# Design review: a minibinder for a Paenibacillus MltR family regulator

The target was an MltR family transcriptional regulator from Paenibacillus.

Target sequence: MKENEFSFFLKEKLEESFLEKGVDPKDLFTDISSLRIALNGESDRGCALLAIAFLDNILKELLRKFLVDDSSVFNNLFAGSGGLSSFSSRIELAYLLGLISPMQRRDLNLLRKIRNDFAHSMDIIDFENQTISNRINELYHLYSGQESSTRTKYIRVIFSIAGLIQGGILRSESRQKKENLDLKSPQVQKMIEDAEKAKVEFLEMHNREQE

Starting minibinder: MRSRSSDSISIDDLIDILFFFKFFIKVLSDGDEGGDKVYVFLKSLDSTKDPKELALFLDDILIILKKLA

Structure prediction before any mutation:
Amino acid sequence: MKENEFSFFLKEKLEESFLEKGVDPKDLFTDISSLRIALNGESDRGCALLAIAFLDNILKELLRKFLVDDSSVFNNLFAGSGGLSSFSSRIELAYLLGLISPMQRRDLNLLRKIRNDFAHSMDIIDFENQTISNRINELYHLYSGQESSTRTKYIRVIFSIAGLIQGGILRSESRQKKENLDLKSPQVQKMIEDAEKAKVEFLEMHNREQE
Amino acid sequence: MRSRSSDSISIDDLIDILFFFKFFIKVLSDGDEGGDKVYVFLKSLDSTKDPKELALFLDDILIILKKLA
Repeated sequence: MKENEFSFFLKEKLEESFLEKGVDPKDLFTDISSLRIALNGESDRGCALLAIAFLDNILKELLRKFLVDDSSVFNNLFAGSGGLSSFSSRIELAYLLGLISPMQRRDLNLLRKIRNDFAHSMDIIDFENQTISNRINELYHLYSGQESSTRTKYIRVIFSIAGLIQGGILRSESRQKKENLDLKSPQVQKMIEDAEKAKVEFLEMHNREQE
Repeated sequence: MRSRSSDSISIDDLIDILFFFKFFIKVLSDGDEGGDKVYVFLKSLDSTKDPKELALFLDDILIILKKLA
């Protein structure tokens, strides 16, 4: 089977299977395939930057799926100057909410450090840099053999963790908005009446003592 | 963003795409023995680039997904 024929076959089989489960895999398969192909045109530095941008986006979507469905509030927090605009803050929040595992958090932080190594290097570096290679070999989700290139190891971890997160997006249930207290309800009006009665009784006792 | 056609996907590219879907399916099927079998099968293929084994793997995934439905 030629590689192109196999790719077409794989796409059709994934589409059939996911549509039966009510998932639309057409856009997902296209997006994942497009990303994988795009990495082939990148230097190791470009690959690391693009991979983190991808993980950052799906981590944002994991948080969006879990949190109360309020686009305005969400965008204020996750946009440029918001408190959850950084990859680091999203990793920590997702972990604290129970949406990613301790080993996913650990690996995401190692991957963030690799991106930072590329961003802060004064020289042209690649995945064969000793610091970067050591970080890659410490990854928990490392499913490549030792004979694989460091770039192959890196990319496979990226796609493995992305799959874990994407599965979590589809399994997450959104938090519901907390209902407003109805201030006109009989229960709340009774509470107000009881509090005012207690205040009057206290003031009557205090005034009697003062007089 | 939309990229070019997938007509030139290599075997290595396909393996990485399959790892994404392996773990996506595993999480989606959480607590199901079918998902565990897919995971074990994928690990056995980690050192191979044989397209026929990848096709058989896809068929096994599809069978397991149908049983989960």

All structures and outcomes here were predicted by computation, and none was checked by experiment.

## Nonpolar side chains of binder helix 2

Step 1, L14->R, replaced a binder leucine that lay against target F6 and L10. The mutation was predicted to leave binding about unchanged, so the starting design remained the parent sequence. The arginine found no steady partner, the binder shifted, and binder D46 lost its salt bridge to target R156. The contacts did not explain why these losses were tolerated.

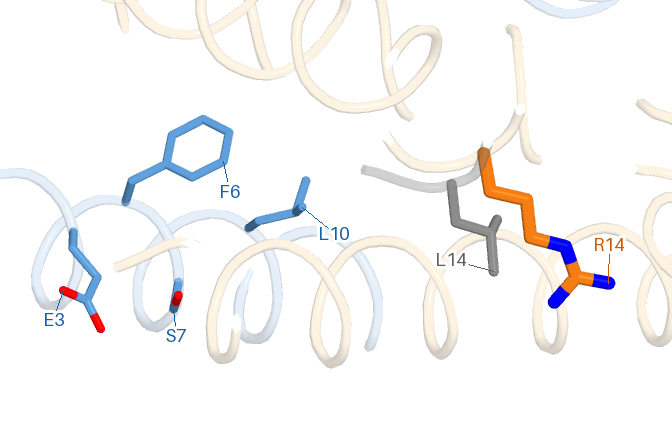
L14->R near target E3, F6, S7 and L10, with the old side chain gray, the new one orange and target residues blue. These views use one predicted model apiece and draw its polar contacts as dashes; only those that persist from model to model count as bonds in the text.

Step 2, F23->M, changed a binder ring that rested on target Y143, S160, G163 and L164. In predicted binding, the advantage went to the parent sequence. Methionine reached the same residues, suggesting that a flexible chain filled this surface less well than a broad, rigid ring.

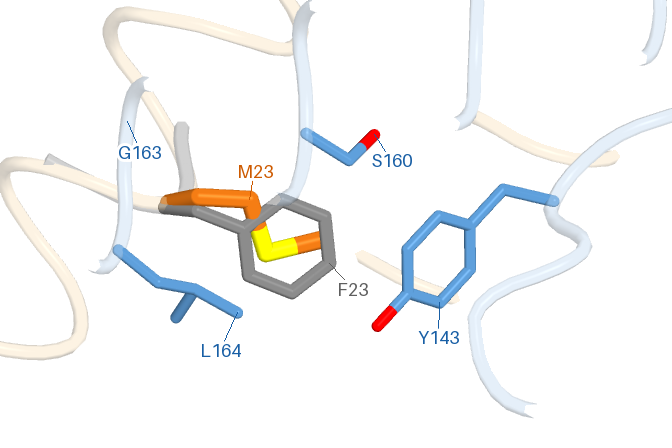
F23->M beside target Y143, S160, G163 and L164.

Step 3, I15->K, replaced a binder isoleucine that leaned on target R156. Relative to the parent sequence, it seemed to favor complex formation greatly in the model, and it was carried forward. The lysine only grazed R156, while binder D16 gained packing against that arginine and binder D30 formed a salt bridge with target R171. Removing a branched, nonpolar group may have let the charged residues settle together better.

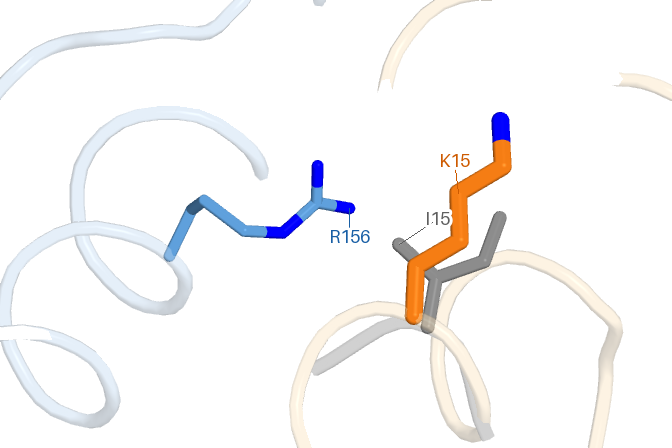
I15->K beside target R156.

## Around target R156, Y143 and L10

Step 4 combined D12->E and D46->N. Binder D12 had only brushed target R156, whereas binder D46 had a salt bridge to it and contacts with target S144 and G145. Computed binding stayed about the same, and neither mutation was kept. Binder E12 now made a salt bridge to R156, while N46 hydrogen-bonded to that arginine and the target Y143 backbone. One charge pair may simply have replaced another.

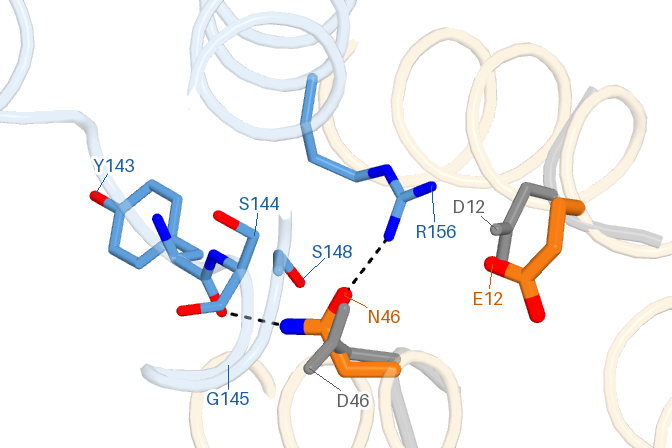
D12->E and D46->N with target Y143, S144, G145 and R156.

Step 5 paired R2->E, at a binder position without steady target contact, with L18->F, where the leucine met target L10. The parent sequence came out ahead in predicted binding. Binder E2 also found no partner, F18 scarcely reached target L10, and binder contacts with target F6 and F9 were lost elsewhere. The larger ring may have fitted poorly, but the charge reversal could also have contributed.

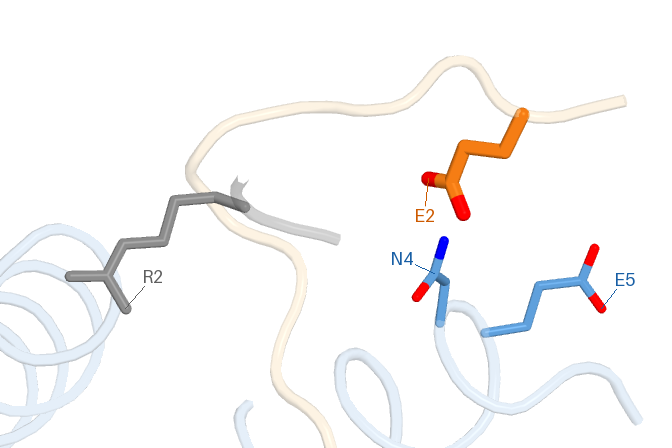
R2->E near target N4 and E5, with the old binder laid onto the new pose.

Step 6, F19->S, removed a binder ring lying against target Y143 and R156. In the model, this appeared to disfavor complex formation. Serine hydrogen-bonded to Y143, but the binder moved and its Y39 lost contact with that tyrosine. A small polar group probably could not replace the ring's packing surface.

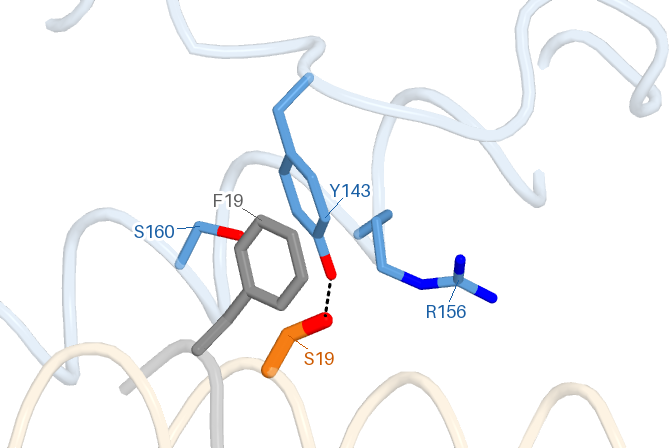
F19->S with target Y143, R156 and S160.

Step 7 changed the same ring with F19->H and added L28->V, where the binder leucine touched target L170. Together they were predicted to weaken binding. In a shifted pose, histidine kept the ring's partners and hydrogen-bonded to target S160, while valine touched target S17, G167 and L170. Both F19 variants were consistent with a preference for a nonpolar ring, although the histidine's effect was not isolated.

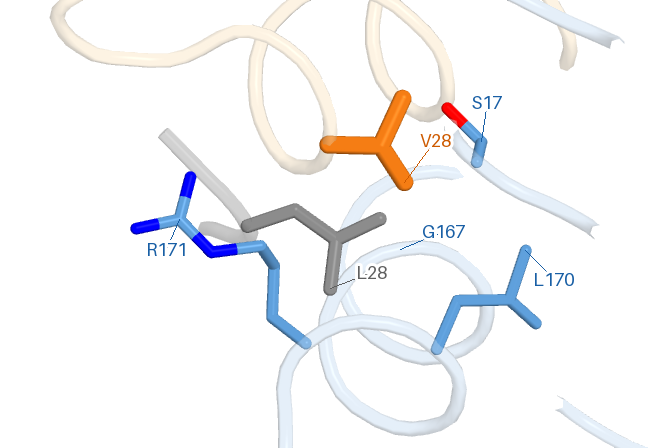
L28->V among target S17, G167, L170 and R171.

## The target surfaces at G163 and R36

Step 8, F23->G, removed the binder side chain covering target Y143, S160, G163 and L164. Predicted binding favored the parent sequence by a wide margin. Glycine made only glancing contact with G163 and L164, the pose changed, and the salt bridge from binder D30 to target R171 disappeared. Lost packing and glycine's poor helix-forming tendency probably both mattered.

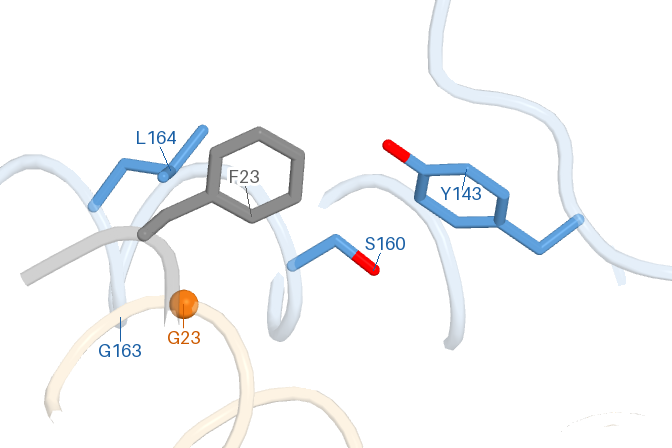
F23->G opposite target Y143, S160, G163 and L164.

Step 9, D16->G, removed a binder aspartate that formed salt bridges with target R36 and R156 and lay against target I155 and F159. Modelled complex formation seemed strongly disfavored relative to the parent sequence. Glycine hardly reached the arginines or F159, and a new salt bridge from binder D12 to target R36 did not compensate. A negative charge between the arginines was likely important, though glycine may also have loosened the helix.

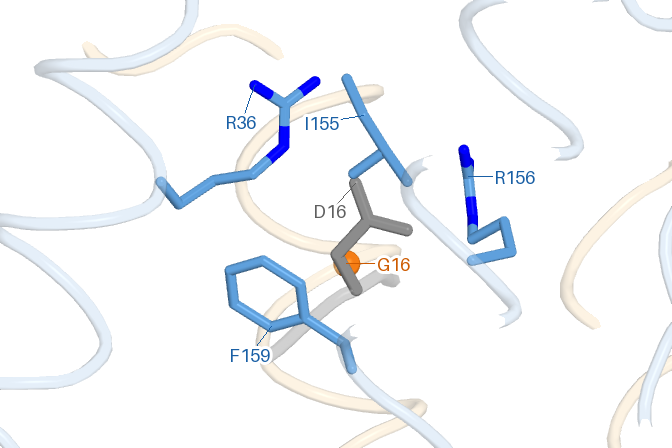
D16->G with target R36, I155, R156 and F159.

Step 10, D13->P, replaced a binder aspartate with a salt bridge to target R36 and a hydrogen bond to target N40. The calculations predicted weaker binding. Proline still touched R36 but made neither polar interaction, and the binder shifted. Those losses offered a plausible cause, as did proline's constraint on the backbone.

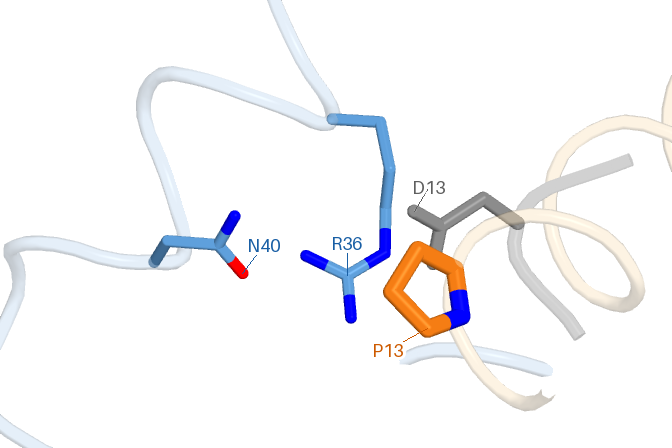
D13->P beside target R36 and N40.

## The rim along the target's N-terminal region

Step 11, P51->A, changed a proline in binder helix 4 that just skimmed target F6. Predicted binding was roughly a tie, and the parent sequence stayed. Alanine touched F6 just as lightly, suggesting that little depended on the proline.

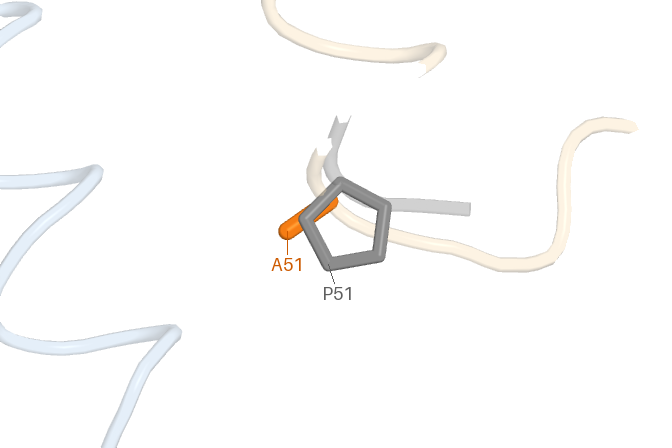
P51->A, with no target residue close enough to be drawn.

Step 12 combined I25->N and K66->T. Binder I25 had no steady target contact in the parent sequence, and K66 only grazed target S17. The pair seemed to leave modelled complex formation essentially unaffected and was not kept. Asparagine likewise lacked a partner, threonine brushed target K21, and binder L28 gained packing against target R171. Both mutated side chains were probably too peripheral to matter much.

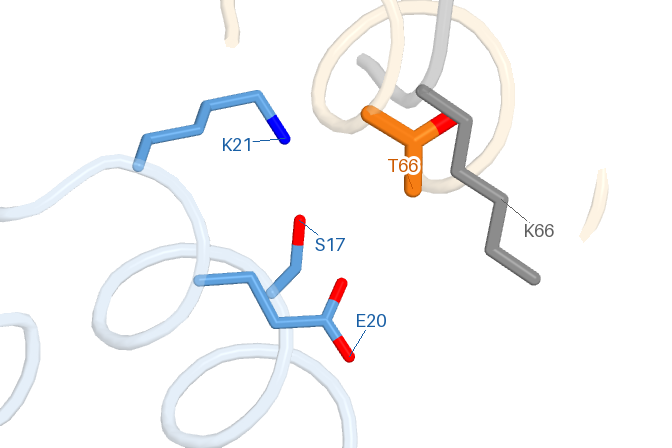
K66->T near target S17, E20 and K21.

Step 13 combined S6->L and I11->L. Binder S6 had lightly touched target I37, while I11 lay against target E3 and hydrogen-bonded to it through the backbone. The pair was predicted to strengthen binding, and both mutations joined K15 in the parent sequence. Binder L6 settled against target F8. Although L11 scarcely touched target E3, binder I9, L14 and P51 all gained contact with it. The new hydrophobic contact or this rearrangement may have helped, but neither mutation was tested alone.

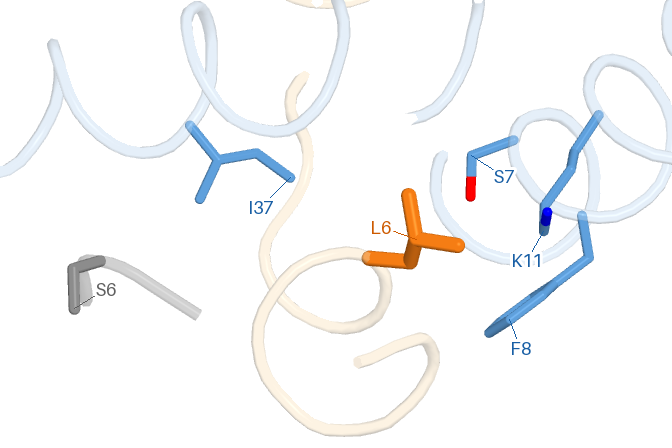
S6->L near target S7, F8, K11 and I37, with the old binder laid onto the new pose.

## Along the target helix from S160 to R171

Step 14 applied F23->G to the updated parent sequence, where the binder ring still covered target Y143, S160, G163 and L164. The parent sequence held a large advantage in predicted binding. Glycine again barely reached G163 and L164, the pose moved, and binder I9 lost contact with target E3 and S7. The need for bulk here apparently held in both backgrounds.

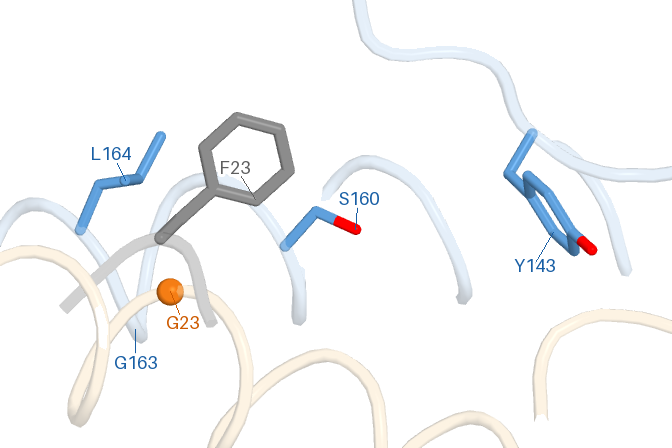
F23->G facing target Y143, S160, G163 and L164.

Step 15, V27->A, shortened a binder side chain resting on target L164 and G167. Compared with the parent sequence, it appeared to disfavor complex formation in the model. Alanine kept both partners, while contacts elsewhere were both gained and lost. The smaller side chain probably buried less nonpolar surface.

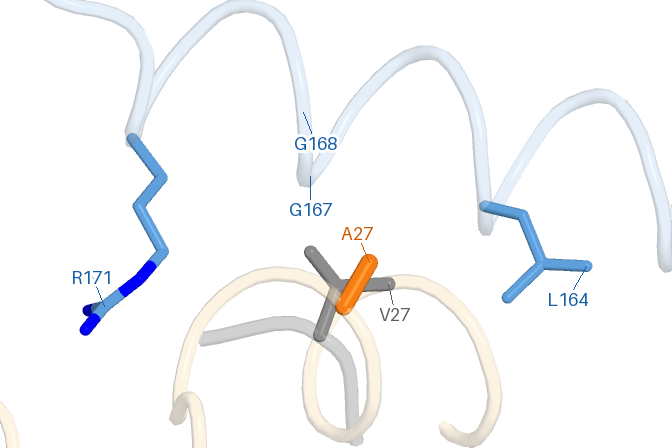
V27->A beside target L164, G167, G168 and R171.

Step 16, F24->I, replaced a binder ring nestled among target F18, L28, G163, Q166, G167 and L170. It was predicted to weaken binding sharply. Isoleucine no longer reached target L28 or L170, and binder I17 lost contact with target I32. The shorter, branched side chain apparently could not span this pocket.

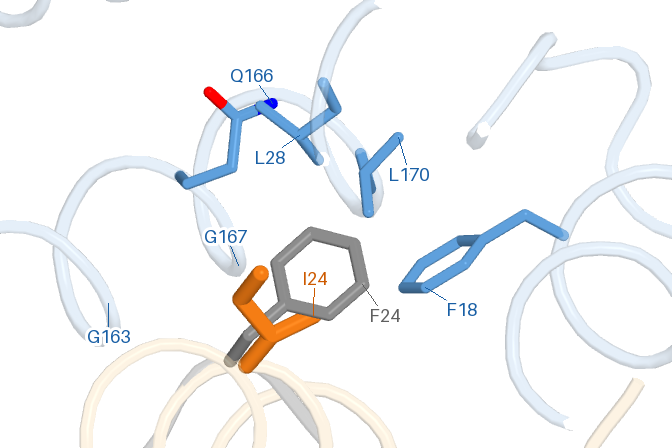
F24->I among target F18, L28, G163, Q166, G167 and L170.

Step 17, F24->L, replaced the same binder ring in that pocket. The predicted binding advantage lay with the parent sequence. Leucine retained target G163, Q166 and L170 but lost target F18, L28 and G167. Neither aliphatic replacement matched the ring's reach, and leucine's milder penalty may have reflected its better fit to a helix.

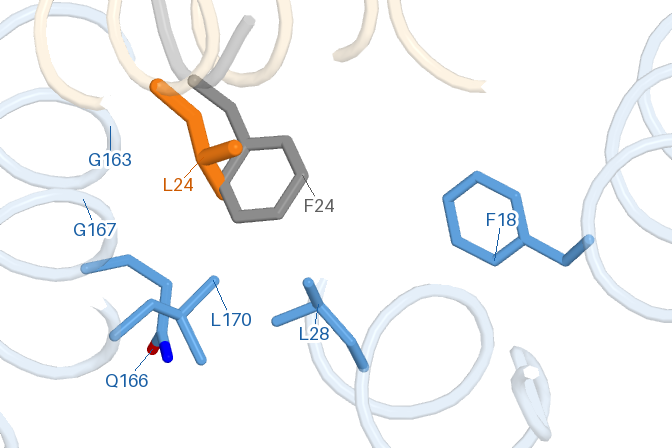
F24->L among target F18, L28, G163, Q166, G167 and L170.

## The interface as a whole

The best design carried S6->L, I11->L and I15->K. It was predicted to bind far better than the starting design, with a confidently modelled interface.

Final sequence: MRSRSLDSISLDDLKDILFFFKFFIKVLSDGDEGGDKVYVFLKSLDSTKDPKELALFLDDILIILKKLA

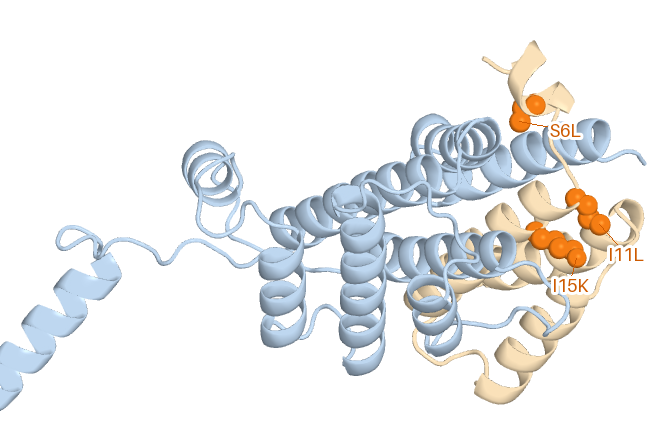
The whole final complex, with the target pale blue, the binder pale orange and side chains that differ from the start as orange spheres.

The predictions favored an interface carried by binder helix 2, with phenylalanines at 19, 23 and 24 and valine over alanine at 27. Target G163 and G167 have no side chains, which probably left room for bulky nonpolar partners. Binder I17, F20 and F21 also lay against the target but were never varied.

They also favored binder aspartates at 16, between target R36 and R156, and at 13, beside target R36 and N40. Lysine was much preferred to isoleucine at binder position 15 despite little direct contact, and leucines at 6 and 11 were favored as a pair. Binder positions 12, 14, 25, 46, 51 and 66 tolerated the mutations tried, some only tested in pairs, without clear gain.

The predictions argued most strongly against glycine at binder positions 16 and 23 and isoleucine at 24. They also discouraged proline at 13 and trading the tested rings for smaller, more flexible or more polar side chains, even when the replacement kept the same neighbors or added a hydrogen bond.